The binder covers a surface of ferrous iron transport protein A (FeoA) where strands, helices and loops present hydrophobic side chains among several arginines. It is an 86-residue minibinder that meets this surface with its first two helices.

Target sequence: MLRQDSLSFRGNKPSQAMTLGEARPGFSGTILAVDAAGVEGSLPADELERRLLEMGLMEGATVEVRHQGLIKRDPIAVRINGQASFALRRREAAAIFVISNI

Starting binder: SRAAEIDLRRFLLFLADTMGELKRQGRLTKRVIERTKRLFLFSMRAFLGDDYTEKKAERMFDRLRAIIDLPEEEKKRRIAEIVRDA

Structure prediction before any mutation:
Amino acid sequence: MLRQDSLSFRGNKPSQAMTLGEARPGFSGTILAVDAAGVEGSLPADELERRLLEMGLMEGATVEVRHQGLIKRDPIAVRINGQASFALRRREAAAIFVISNI
Amino acid sequence: SRAAEIDLRRFLLFLADTMGELKRQGRLTKRVIERTKRLFLFSMRAFLGDDYTEKKAERMFDRLRAIIDLPEEEKKRRIAEIVRDA
Repeated sequence: MLRQDSLSFRGNKPSQAMTLGEARPGFSGTILAVDAAGVEGSLPADELERRLLEMGLMEGATVEVRHQGLIKRDPIAVRINGQASFALRRREAAAIFVISNI
Repeated sequence: SRAAEIDLRRFLLFLADTMGELKRQGRLTKRVIERTKRLFLFSMRAFLGDDYTEKKAERMFDRLRAIIDLPEEEKKRRIAEIVRDA
């Protein structure tokens, strides 16, 4: 079940957002935002954002982490909207804010 | 390293199998191939790191595309060659 504001929670405890960079294989979630400000990597932040959006990683898209590498659990292989797959490093995936669908 | 090669071979086999299935379904259109190539080039940055060049990744993609119709065991052998040569 997805944790969202519409759940029967009485308190004002919002679902805690996480980044895709923290996700493990088996994770299934929905993208809340892409924001590469402060993310270090081989691409400038705005170019990373542009490429992620071009690949379909945008608000409302679903993502699944399929597997991870043997070295430092990096890179991760990700499926987008049940269709396309690509791989990226966890520090780049830190630009992708998600909420778990379960 | 051996671990990095295993990771890359696993990803390449997965992608080749995906393209082969799309082709069998008649869904491997020119547009889908171009999108797949774009995703592939981005992904190779994660695997190759400082050894990445667009030209190398494009050659790898072309080689991968050429083998998507081969039987699984032959696909695995050709993928190992692609990785070794990278």

All structures and binding effects here are computed rather than measured, and may be mistaken. Each candidate edits the incumbent, the best binder so far, and its edits carry forward only if it takes over.

Problem: What do Leu39Tyr and Arg45Ser do in helix 2?

Solution: Predicted binding is greatly reduced. In the incumbent, Leu39 rests against the target's Met55, Ala84 and Phe86, and Arg45 hydrogen-bonds to target Ser42. The candidate cannot be placed reliably, so its contacts offer no explanation.

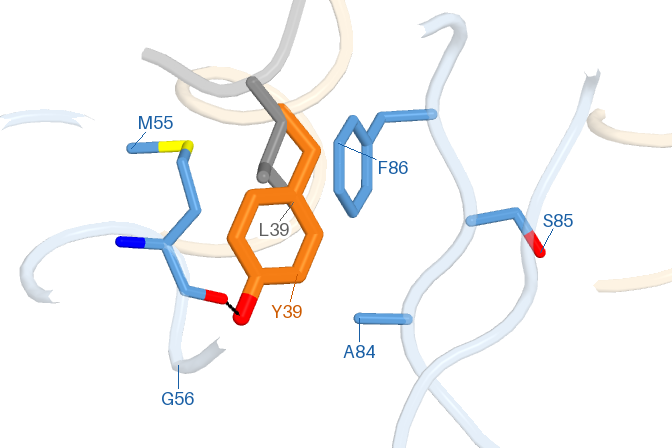
Leu39Tyr near target Met55, Ala84 and Phe86, with the old side chain gray, the new one orange and target residues blue. Here and below, any dashes link polar atoms that lie close in one sampled model; some don't hold up in repeat predictions, and the text doesn't count them.

Problem: How does Arg9Ala in helix 1 fare with Gly49Glu in a loop?

Solution: The candidate comes out ahead in the prediction and becomes the incumbent. Position 9 has no lasting target contact either way. Gly49 only grazes target Arg89, whereas Glu49 forms a salt bridge with it, the likelier source of the gain, though neither edit is tested alone.

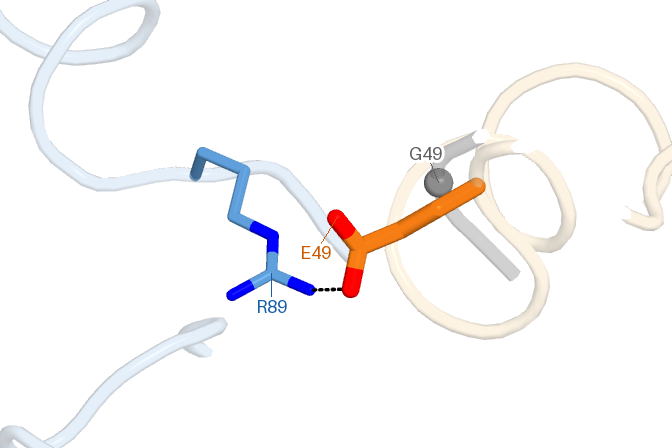
Gly49Glu beside target Arg89.

Problem: What follows from Phe14Leu in helix 1 and Phe42Trp in helix 2?

Solution: The pair underperforms badly in silico. Leu14 keeps target Arg66 but gives up Ala77 and Ser85. Trp42 retains the target's Leu48, Arg51, Met55 and Phe86 and adds Leu43, which binder Arg45 stops touching. The larger ring may be displacing its neighbor.

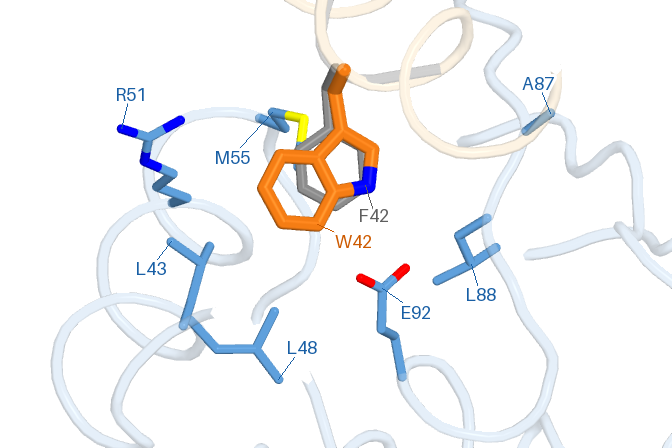
Phe42Trp among target Leu43, Leu48, Arg51 and Met55.

Problem: What if helix 1 takes Asp7Ser and Arg10Glu?

Solution: These edits are expected to reduce affinity sharply. Asp7 and Arg10 hydrogen-bond to the target backbone at Leu70 and Gln68, respectively, and neither replacement does. Binder Ala3 and Ile6 also leave target Leu70 while binder Ala4 and Glu5 gain contacts, suggesting that the helix shifts.

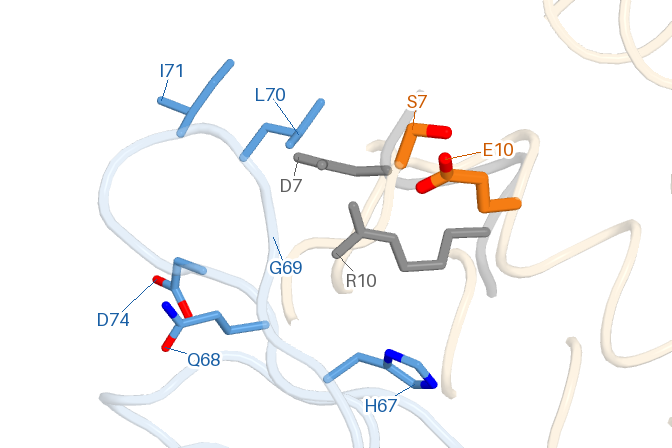
Asp7Ser and Arg10Glu near target His67, Gln68 and Leu70.

Problem: How do Asp7Asn and Ser43Val compare with the incumbent?

Solution: The candidate is far inferior by the score. Valine lacks the hydroxyl with which Ser43 can bond to the backbone of target Ala87, and asparagine removes the charge beside target Leu70. Either could matter, but no dependable bound arrangement emerges to show which.

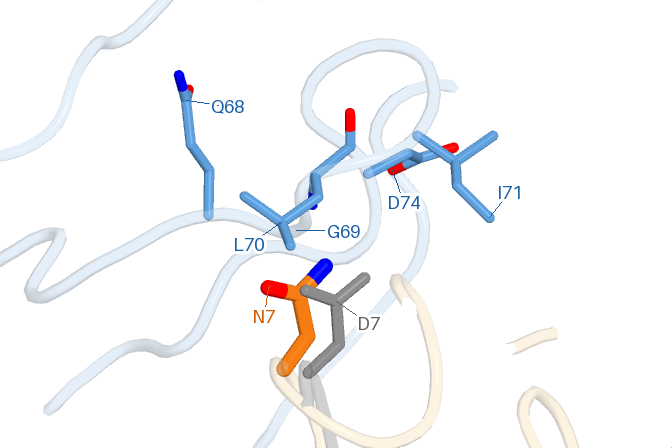
Asp7Asn, overlaid on the incumbent's pose, near target Gly69, Leu70 and Ile71.

Problem: What happens with Arg10Ser and Ala46Leu?

Solution: The candidate comes out far behind in the prediction. Ser10 loses the target's His67 and Gln68. Leu46 keeps target Leu88 but loses Pro75 and the backbone hydrogen bond to Arg89. Binder Phe42 and Arg45 also shed contacts, so leucine may be too bulky for helix 2 to sit closely.

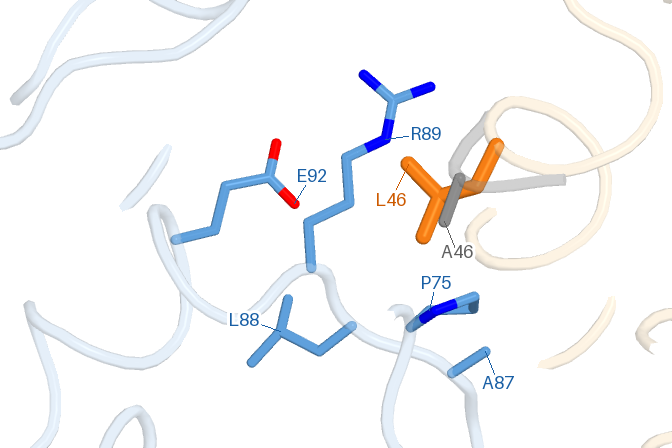
Ala46Leu near target Pro75, Leu88 and Arg89.

Problem: What is the effect of Phe14Ile with Arg45His?

Solution: Predicted binding is reduced. Ile14 touches target His67 instead of Arg66, Ala77 and Ser85. The shorter His45 loses the target's Ser42 and Leu43 and merely brushes Arg51. The two effects cannot be separated.

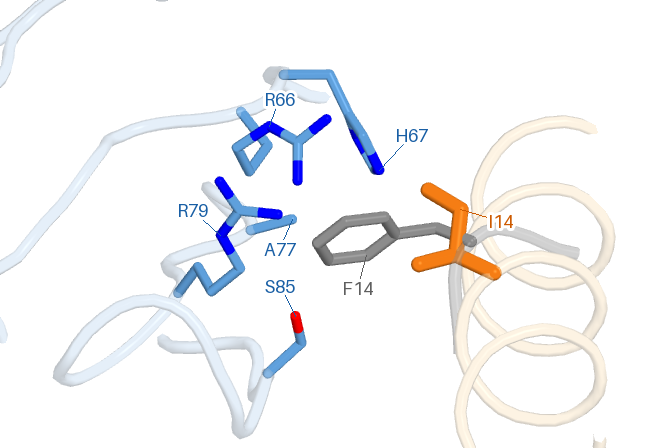
Phe14Ile near target Arg66, His67 and Ser85.

Problem: And Phe14Asp with Arg45Trp?

Solution: This pair underperforms in silico. Asp14 scarcely reaches the target. Trp45 lies against the target's Leu43, Arg89 and Glu92 but makes no hydrogen bond to Ser42. Binder Phe42 and Ala46 lose contacts too, perhaps through crowding.

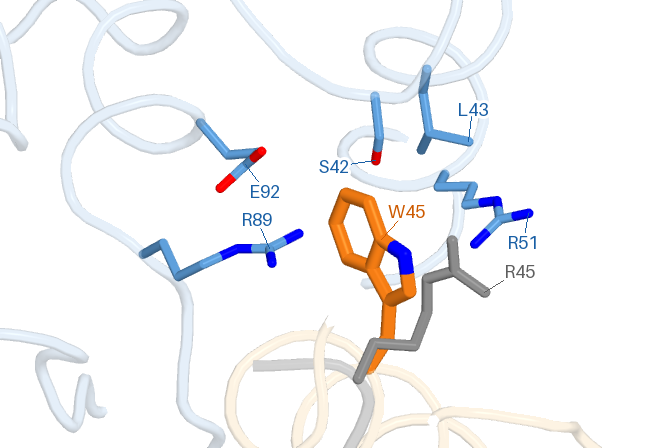
Arg45Trp near target Ser42, Leu43, Arg89 and Glu92.

Problem: What does Phe14Leu do alone?

Solution: It is expected to enhance affinity greatly, and the candidate becomes the incumbent. Leucine keeps only Arg66 of phenylalanine's three target partners, so the contacts do not explain the gain. A smaller hydrophobic side chain may simply fit better against the strands. The result also points to Phe42Trp as the liability in the earlier pairing.

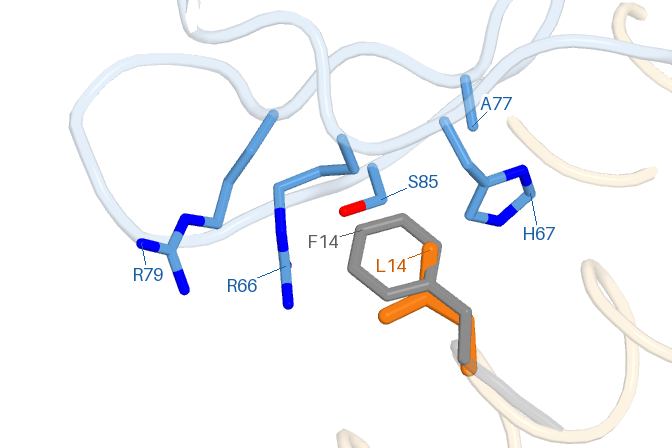
Phe14Leu near target Arg66, Ala77 and Ser85.

Problem: How does helix 1 respond to Ala3Glu and Thr18Glu?

Solution: The candidate is superior by the score, and both edits carry forward. Glu3 touches the target's Leu70 and Ile71 just as alanine does. Thr18 only skims target Gln83, while the longer, negative Glu18 forms a salt bridge with target Arg66 and hydrogen-bonds to Ser85, including its backbone. These bonds plausibly supply the gain, although Glu3 may contribute.

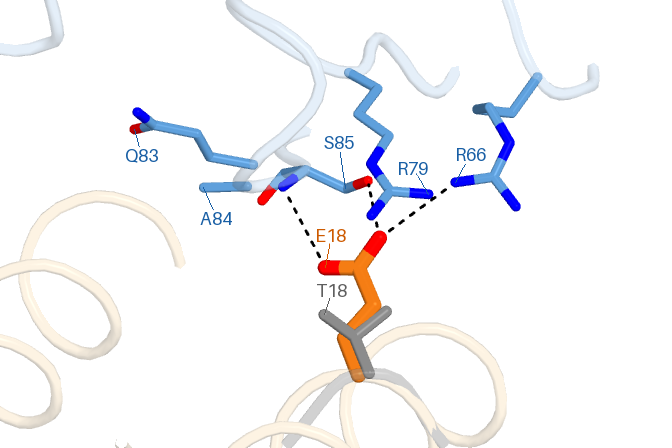
Thr18Glu near target Arg66, Gln83 and Ser85.

Problem: What comes of Phe11His with Phe42Trp?

Solution: The pair is expected to reduce affinity. The smaller, more polar His11 keeps the target's Phe86 and Ala87 but loses His67 and Ala77. Trp42 trades the target's hydrophobic Leu48 and Phe86 for Glu92. Poorer nonpolar packing at either site could be responsible.

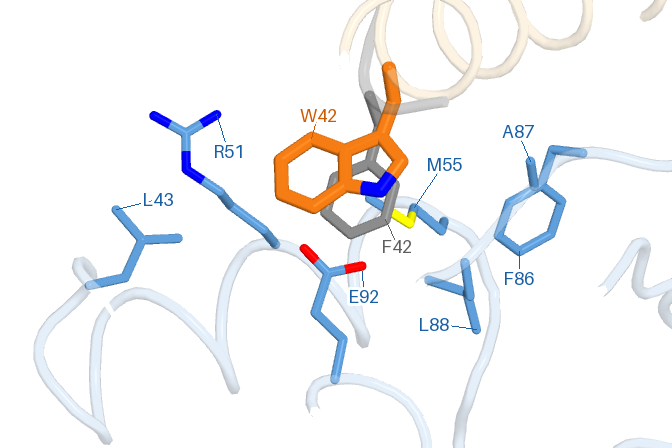
Phe42Trp near target Arg51, Met55, Phe86 and Glu92.

Problem: Where do Glu18Arg and Phe42Ser leave the design?

Solution: It comes out far behind in the prediction. Arg18 puts a positive charge near target Arg66 and loses the salt bridge and hydrogen bonds. Little Ser42 reaches only Met55 of the target patch that phenylalanine covers. Both losses probably count.

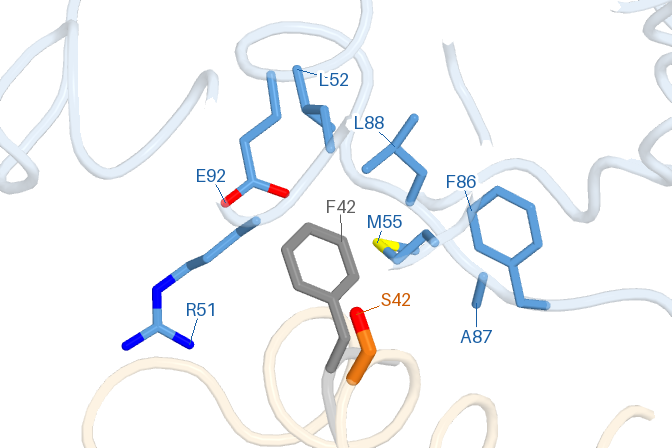
Phe42Ser near target Arg51, Met55 and Phe86.

Problem: What does Arg35Lys do in helix 2?

Solution: Predicted binding is essentially unchanged, and the incumbent stays. Lysine keeps the charge but drops the hydrogen bond to target Gln83, which suggests that this bond contributes little.

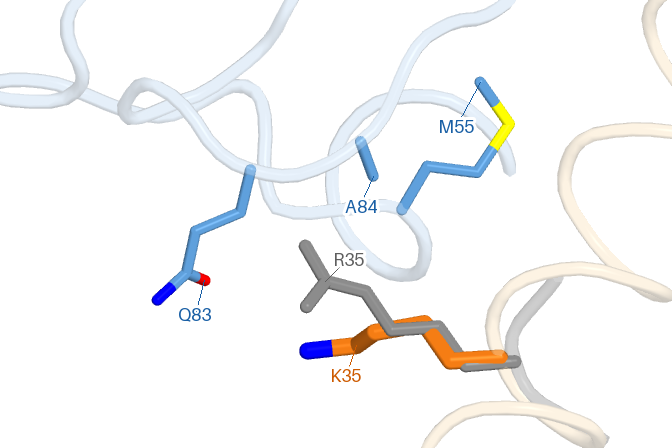
Arg35Lys near target Gln83 and Ala84.

Problem: How about Arg38Met with Phe47Tyr?

Solution: The candidate is about level by the score and is not kept. Met38 settles against the target's Glu54 and Met55, where arginine only grazes Glu54. Tyr47 meets the target's Pro75 and Ala87 as phenylalanine does. The added contact brings no evident net benefit.

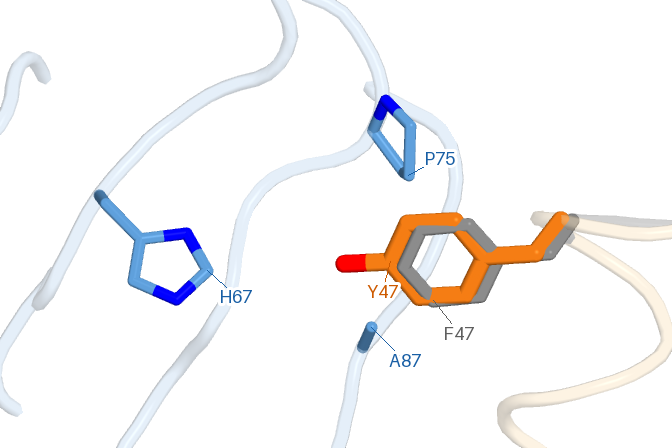
Phe47Tyr near target His67, Pro75 and Ala87.

Problem: What is the effect of Ile6Met?

Solution: It roughly ties in silico, so Ile6 remains. Both side chains lean on target Leu70, which seems to accept either hydrophobic shape. Binder Phe42 gains a contact with target Leu88, to no apparent advantage.

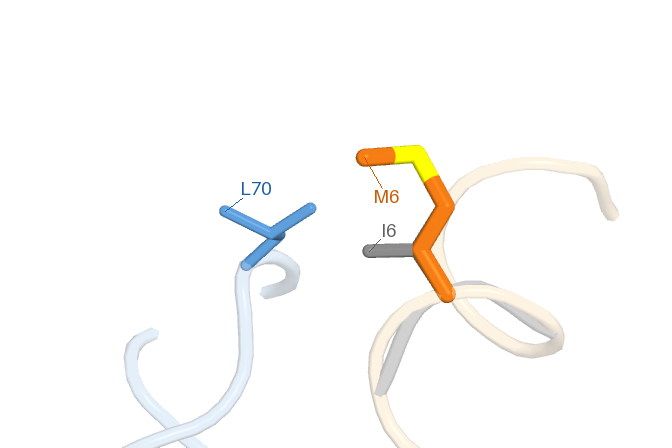
Ile6Met beside target Leu70.

Problem: What does Phe42Trp do alone?

Solution: It underperforms in silico, and the incumbent stands. Trp42 keeps all of phenylalanine's target partners and adds Leu43. Yet binder Arg45 loses target Leu43, as in every candidate with this tryptophan, so the larger ring may disturb the packing around it.

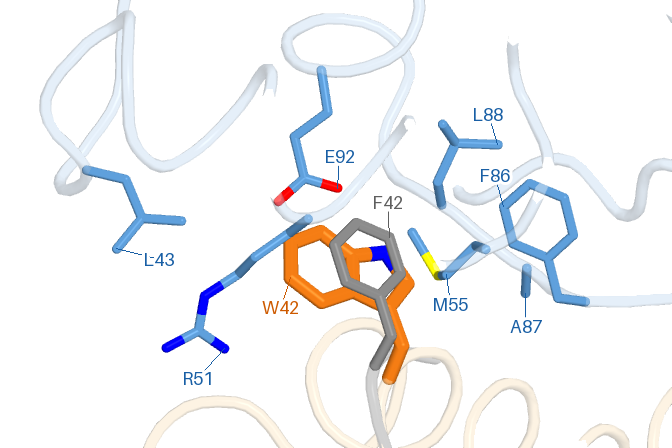
Phe42Trp near target Leu43, Arg51, Met55 and Phe86.

The best design overall carries Ala3Glu, Arg9Ala, Phe14Leu, Thr18Glu and Gly49Glu, and its predicted binding is greatly improved over the start.

Final binder: SREAEIDLARFLLLLADEMGELKRQGRLTKRVIERTKRLFLFSMRAFLEDDYTEKKAERMFDRLRAIIDLPEEEKKRRIAEIVRDA

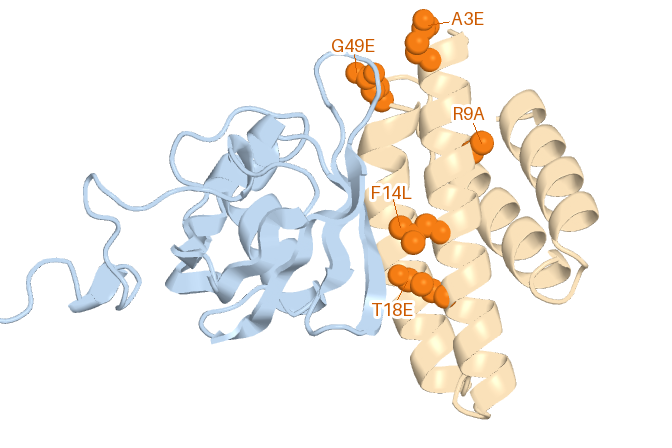
The final complex, with the target pale blue, the binder pale orange and side chains that differ from the start as orange spheres.

The predictions favor a binder with a closely fitted hydrophobic center. Binder Leu39 and Phe42 cover the target's Met55 and Phe86, binder Phe11 lies on the strands, and binder Ala46 and Phe47 meet target Pro75. Leucine in place of phenylalanine at position 14 is the clearest single gain.

Around that center, the favored designs place Glu18 and Glu49 opposite the target's Arg66 and Arg89. They keep binder Asp7 and Ser43 for hydrogen bonds to the target backbone, along with binder Arg10 and Arg45, though the evidence for all of these comes from paired edits. Binder positions 6, 35, 38 and 47 appear to tolerate the replacements tried.

The predictions argue against tryptophan at binder position 42 and, less certainly, against serine there, extra bulk at 39 or 46, histidine at 11 and a positive charge at 18. On this surface, they favor matching size and charge over simply touching more residues.